# Designing a minibinder against a Catonella acetyltransferase

The target, a GNAT-family acetyltransferase from Catonella, or possibly one domain of it: MRIETKRFIIRKMKESDAEALFAMFSDAETMRFIEPVFTFEKTKKFIKEAGLCEEPLVWALEEKKTGRVIGQIIFHKYDDKRYEIGWIINKAYWHLGIADEVTKALIDFANENNINGLIIECAGAQEITKHIAKKNGFNMISEGGLSIFEKFCN

The starting design, a minibinder of 80 residues: MSLMEKMVEYIRNLIKNANLDELKDLDGEERRRYFLEKIKEVKEDDDDDDDDDELEEKLMIGYFFFKIMLKIAIQKKKKQ

The site ran from the target's Met31 to Pro36, past a helix carrying Phe46, Glu49 and Ala50, to strands bearing the acidic Glu84 and Glu121 and the hydrophobic Leu146. The binder lay across it mainly through its fourth helix, with help from its first and third. All the structures and outcomes we will look at came from a prediction model, and none was measured in an experiment.

## Round 1: Ile68 to Met

We began with Ile68 to Met, which came out far ahead in the prediction. In the binder's fourth helix, Ile68 had rested against the target's Phe46 and Leu57. Methionine kept only Phe46, while elsewhere the binder's Met60 reached the target's Ala123 and its Lys76 reached Glu49. A flexible, unbranched side chain may have let the helix settle better, though the contacts alone hardly explained so large a gain. This became the running best.

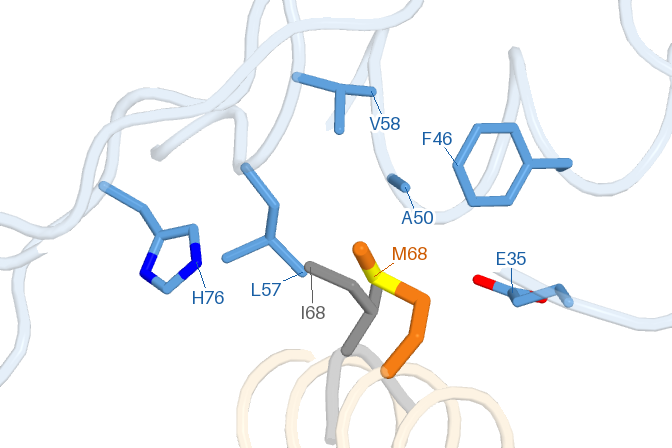
Ile68 to Met near the target's Phe46 and Leu57, with the old side chain gray, the new one orange and target residues blue. Only one of the repeated predictions is pictured each time, with dashes for its possible hydrogen bonds; the text follows the consensus of the predictions, so the two can differ.

## Round 2: Arg32 to Ile, Phe65 to Lys, Lys71 to Thr, Lys76 to Asp

Next came Arg32 to Ile, Phe65 to Lys, Lys71 to Thr and Lys76 to Asp, and the variant ranked far lower. The model could not place it with confidence. Those binder positions had touched the target's Leu146, Glu35, Leu57 with His76, and Glu49, respectively. Aspartate at 76 would turn a salt bridge with Glu49 into a meeting of like charges, but no single swap could be blamed.

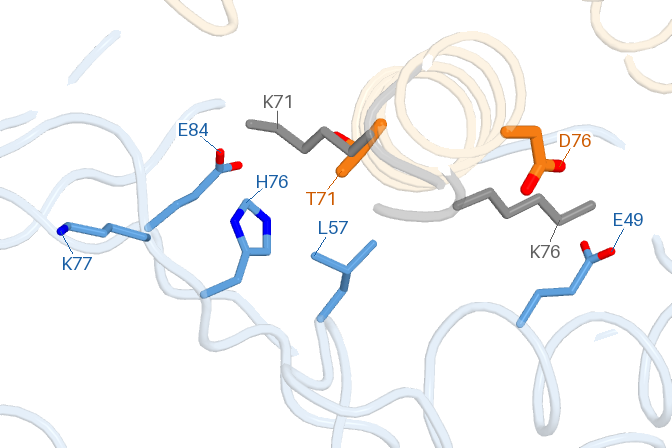
Lys71 to Thr and Lys76 to Asp, laid onto the earlier design's pose, near the target's Glu49, Leu57 and His76.

## Round 3: Glu57 to Tyr, Ile61 to Arg, Ile72 to Arg, Gln75 to Leu

With Glu57 to Tyr, Ile61 to Arg, Ile72 to Arg and Gln75 to Leu, the modelled interaction got much weaker. No reliable pose emerged. The binder's Glu57 had formed a salt bridge with the target's Arg32, and its Gln75 a hydrogen bond to the backbone of Glu55, neither of which the replacements could reproduce. The isoleucines had covered the target's loop around Pro36 and its Phe46, Glu49 and Ala50, where arginines may have been hard to accommodate.

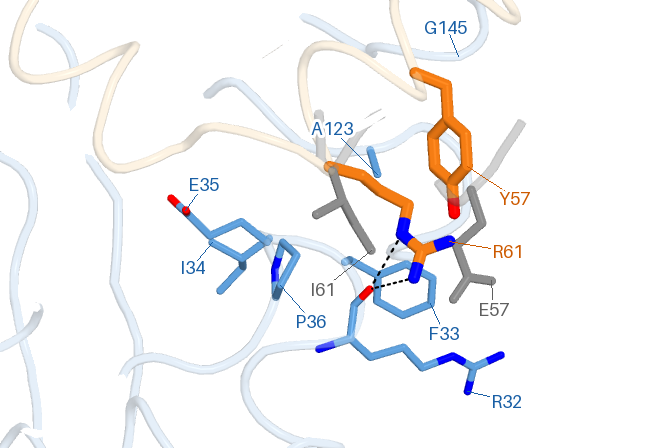
Ile61 to Arg and Glu57 to Tyr beside the target's Arg32 through Pro36.

## Round 4: Arg31 to Glu

Arg31 to Glu, on its own, scored far below the running best. From the binder's third helix, Arg31 had made a salt bridge with the target's Glu121. Glutamate found no lasting partner, and the binder's Tyr63 also lost its hydrogen bond to Glu121. This acidic patch probably needed positive charge opposite it.

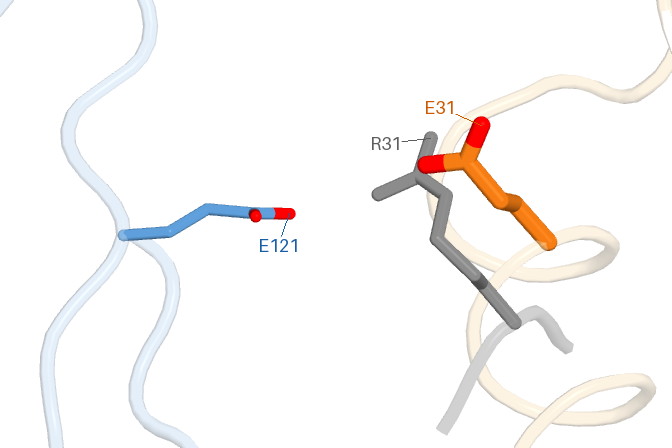
Arg31 to Glu with the target's Glu121.

## Round 5: Ile61 to Leu, Phe65 to Tyr, Lys76 to Val, Lys78 to Met

The predicted effect of Ile61 to Leu, Phe65 to Tyr, Lys76 to Val and Lys78 to Met was strongly negative. The binder's position became uncertain. The first two swaps were chemically modest, though both sat against the target's Glu35. Valine removed the charge that had paired with the target's Glu49, while Lys78 had only grazed Glu55. Their separate effects remained unknown.

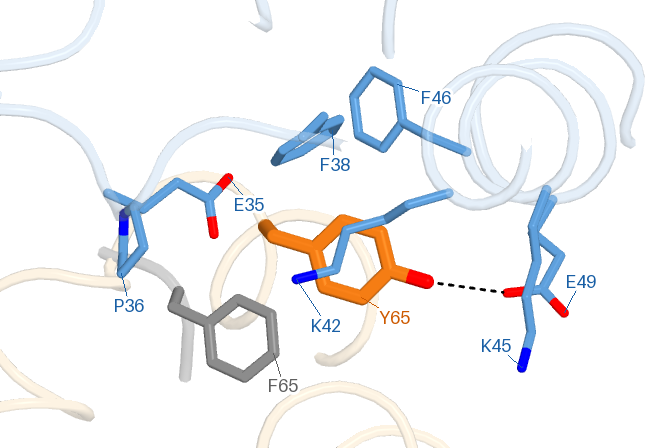
Phe65 to Tyr near the target's Glu35, Pro36, Lys42 and Phe46.

## Round 6: Arg32 to Thr, Glu57 to Phe, Tyr63 to Val, Phe65 to Lys

A variant combining Arg32 to Thr, Glu57 to Phe, Tyr63 to Val and Phe65 to Lys came out far behind in the prediction. It had no dependable pose. The binder's Arg32 and Tyr63 had both leaned on the target's Leu146, and shorter side chains may have left it uncovered. The set also removed the groups that bonded to the target's Glu121 and Arg32, and the ring against Glu35, so several explanations were open.

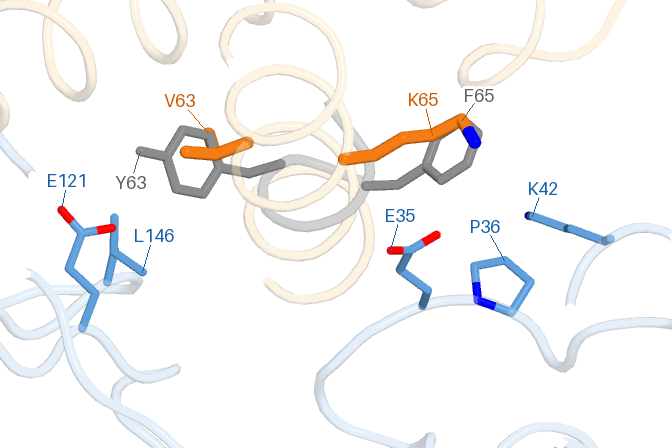
Phe65 to Lys and Tyr63 to Val near the target's Glu35, Glu121 and Leu146.

## Round 7: Ile61 to Arg

Ile61 to Arg, now alone, ranked far lower. The model again failed to settle on a pose. Isoleucine had nestled against the target's Arg32, Phe33, Glu35 and Pro36, where a long, positive side chain might be crowded or repelled by that arginine. This swap could have sufficed for the loss in round 3, although that did not clear its companions.

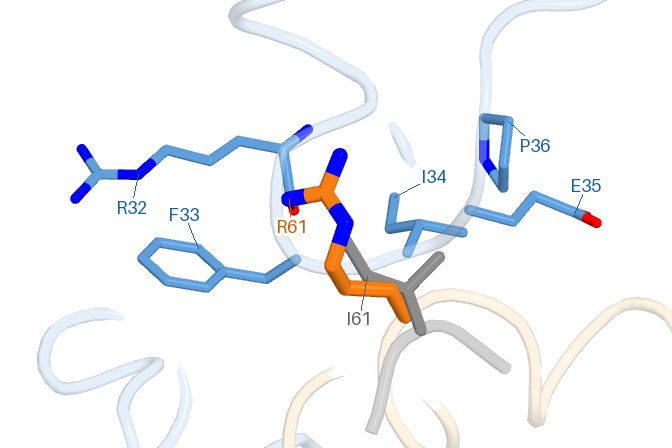
Ile61 to Arg against the target's Arg32 through Pro36.

## Round 8: Ile61 to Gln

At the same position, Ile61 to Gln scored above the running best. Glutamine gave up the target's Phe33 but still lay against Arg32, Glu35 and Pro36, and it added hydrogen bonds to the backbone of Met31, Arg32 and Glu35. A neutral amide can satisfy exposed backbone groups without bringing a charge, which plausibly explained the gain. Gln61 was carried forward alongside Met68.

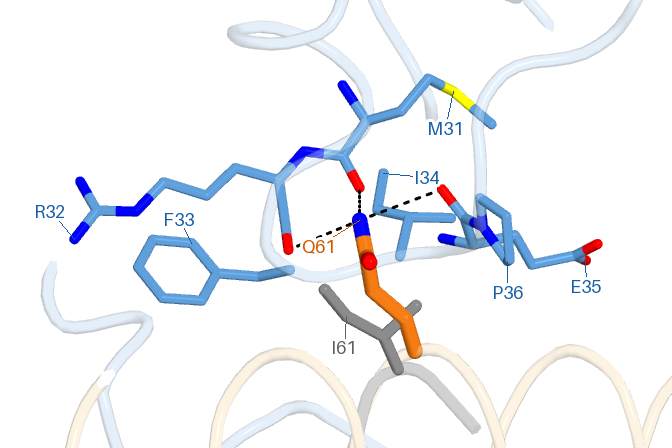
Ile61 to Gln beside the target's Met31, Arg32, Glu35 and Pro36.

## Round 9: Val8 to Trp

Val8 to Trp made the modelled interaction much weaker. In the binder's first helix, valine had only brushed the target's Pro36. Tryptophan pressed against it, but the binder's Met4 lost Pro36, and Gln61 lost its hydrogen bond to the backbone of Glu35. The bulky ring seemed to win its contact by disturbing its neighbours.

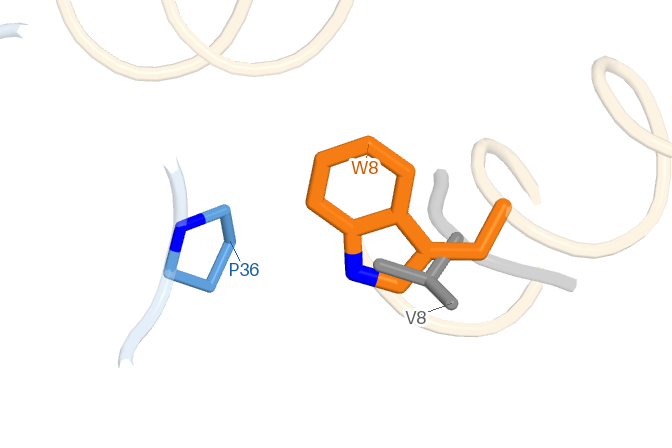
Val8 to Trp with the target's Pro36.

## Round 10: Gly28 to Leu

For Gly28 to Leu, the predicted effect was strongly negative. The model offered no trustworthy placement. Gly28, at the start of the binder's third helix, had hydrogen-bonded through its backbone to the target's Tyr78. So close an approach may have left too little room for a projecting leucine.

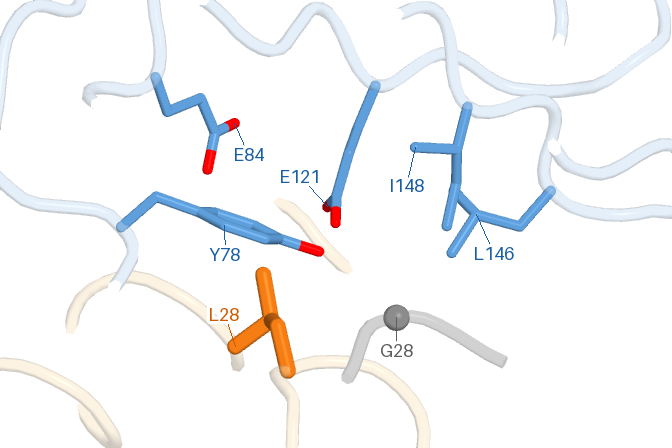
Gly28 to Leu near the target's Tyr78, Glu84 and Glu121.

## Round 11: Glu57 to Lys

Glu57 to Lys came out far behind in the prediction. No convincing complex formed. The binder's glutamate had lain against the target's Phe33 and paired with its Arg32, so lysine would replace attraction with repulsion. The tyrosine and phenylalanine tried here in earlier combinations also lacked the negative charge, consistent with that salt bridge mattering.

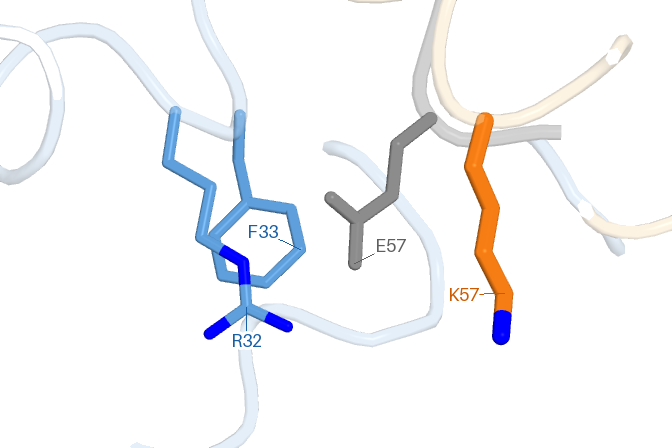
Glu57 to Lys, laid onto the earlier design's pose, beside the target's Arg32 and Phe33.

## Round 12: Asp27 to Thr

Asp27 to Thr scored far below the running best. Its pose was uncertain, and the contacts did not explain why, since the aspartate had scarcely touched the target's Tyr78. It sat in the loop just before the binder's third helix, so one possibility was that it helped shape that turn.

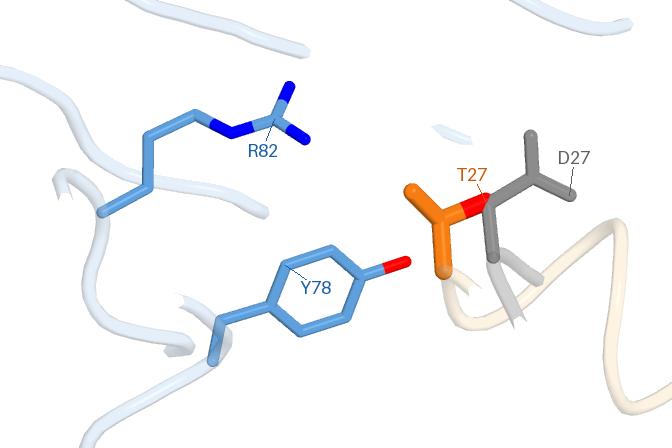
Asp27 to Thr near the target's Tyr78 and Arg82.

## Round 13: Gly28 to Pro, Leu36 to Phe, Lys71 to Leu, Gln75 to Asn

Together, Gly28 to Pro, Leu36 to Phe, Lys71 to Leu and Gln75 to Asn ranked higher. Proline, compact and well suited to the start of a helix, traded glycine's hydrogen bond for packing against the target's Tyr78 and Asp79. Leu71 kept the target's His76 and added Leu57. Asn75 lost the hydrogen bond to the backbone of the target's Glu55, and position 36 had no stable target contact before or after.

Meanwhile, the binder's Arg32 took over from Arg31 as a salt-bridge partner of the target's Glu121, and also reached Tyr78 and Ile148. No swap could take sole credit, and all four entered the running best.

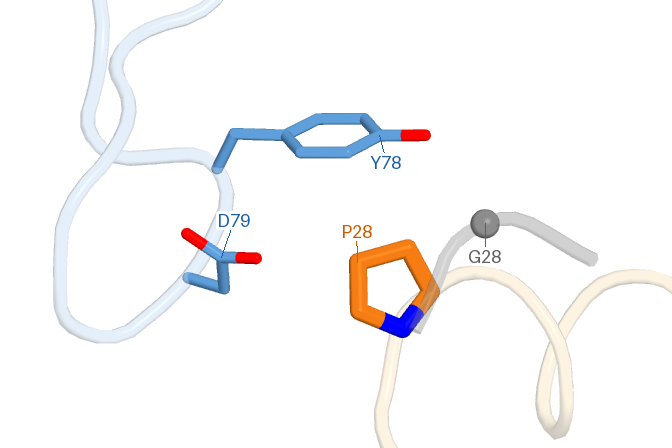
Gly28 to Pro, with the old binder laid onto the new pose, beside the target's Tyr78 and Asp79.

## Round 14: Gln61 to Ile

Reverting Gln61 to Ile left the prediction about level. Isoleucine gave up the hydrogen bonds to the target's backbone but packed along Phe33, Ile34, Glu35 and Pro36. In this design, hydrophobic contact apparently served about as well, so glutamine's earlier advantage seemed to depend on the rest of the binder. Gln61 stayed.

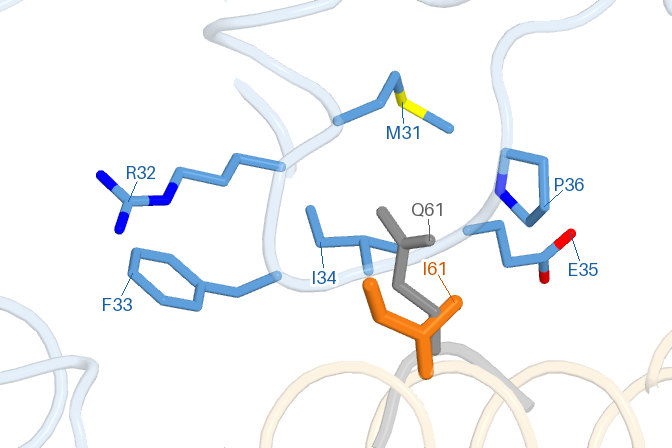
Gln61 to Ile beside the target's Met31 through Pro36.

## Round 15: Met69 to Gln

Met69 to Gln ranked about the same as the running best. Although position 69 lay in the binder's fourth helix, neither side chain stayed in touch with the target, which probably explained the tolerance. Methionine was kept.

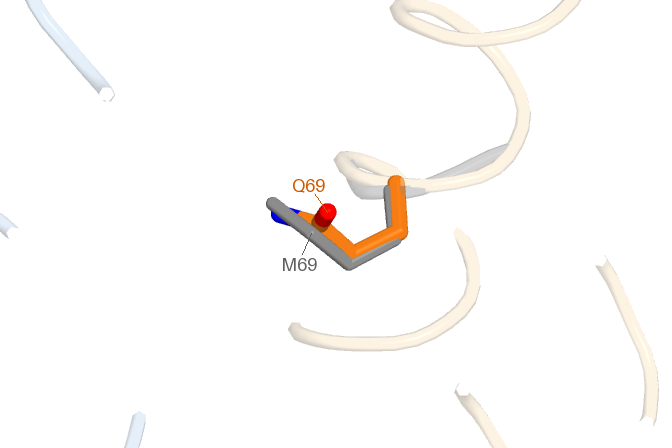
Met69 to Gln, with no target residue close enough to be drawn.

## Round 16: Glu56 to Arg, Met60 to Ser, Tyr63 to Ile, Ile72 to Thr

With Glu56 to Arg, Met60 to Ser, Tyr63 to Ile and Ile72 to Thr, the modelled interaction got much weaker. The model could not position this variant reliably. The binder's Glu56, Met60 and Tyr63 had jointly covered the target's Ala123, Gly145 and Leu146, with hydrogen bonds to Glu121 and the backbone of Gly145. Ile72 had rested on the target's Glu49 and Ala50. Lost packing and lost hydrogen bonds could both have contributed.

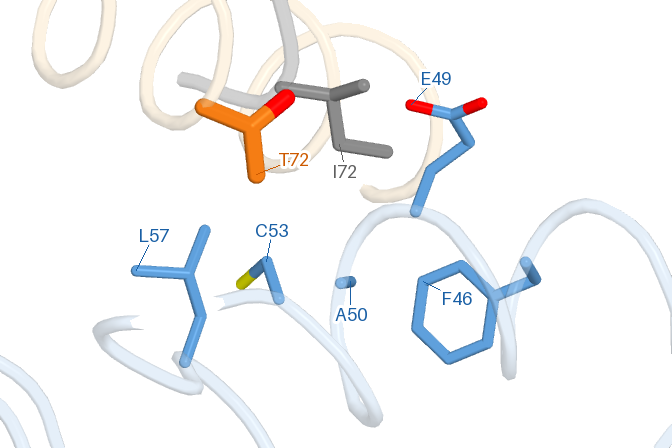
Ile72 to Thr near the target's Phe46, Glu49 and Ala50.

## The final design and what the target wants

The best design overall came from round 13 and carried Pro28, Phe36, Gln61, Met68, Leu71 and Asn75. It came out far ahead of the start in the prediction, with a confidently modelled interface.

Its sequence: MSLMEKMVEYIRNLIKNANLDELKDLDPEERRRYFFEKIKEVKEDDDDDDDDDELEEKLMQGYFFFKMMLLIAINKKKKQ

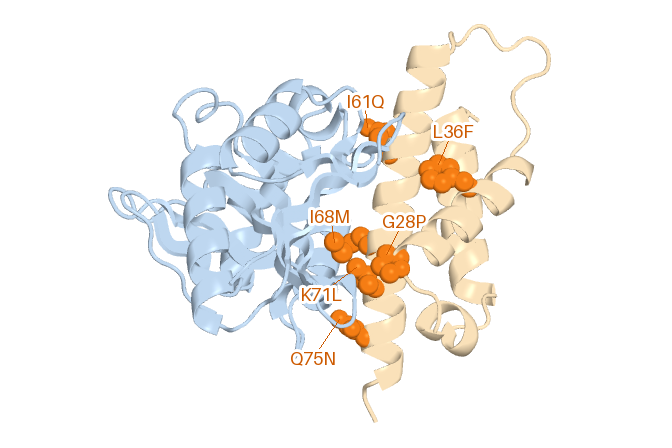
The whole final complex, with the target pale blue, the binder pale orange and side chains that differ from the start as orange spheres.

The predictions favored a helix with a hydrophobic face. The binder's Met68 met the target's Phe46 and Leu57, and was the largest single gain. Its Met60, Tyr63 and Phe64 covered Leu146, while Phe65, Leu71 and Ile72 extended the contact, though none of these was tested alone.

Around that face, the predictions favored matching charges: the binder's Arg32 and Lys67 toward the target's Glu121, with Lys67 also reaching Glu84, its Glu57 toward the target's Arg32, and its Lys76 toward Glu49. Binder position 61 suited glutamine or isoleucine, and position 28 accepted glycine or, in combination, proline.

The predictions argued against reversing the charge at binder positions 31 or 57, and against arginine at 61, tryptophan at 8, leucine at 28 and threonine at 27. Even a residue that hardly touched this target could matter greatly to the modelled interaction.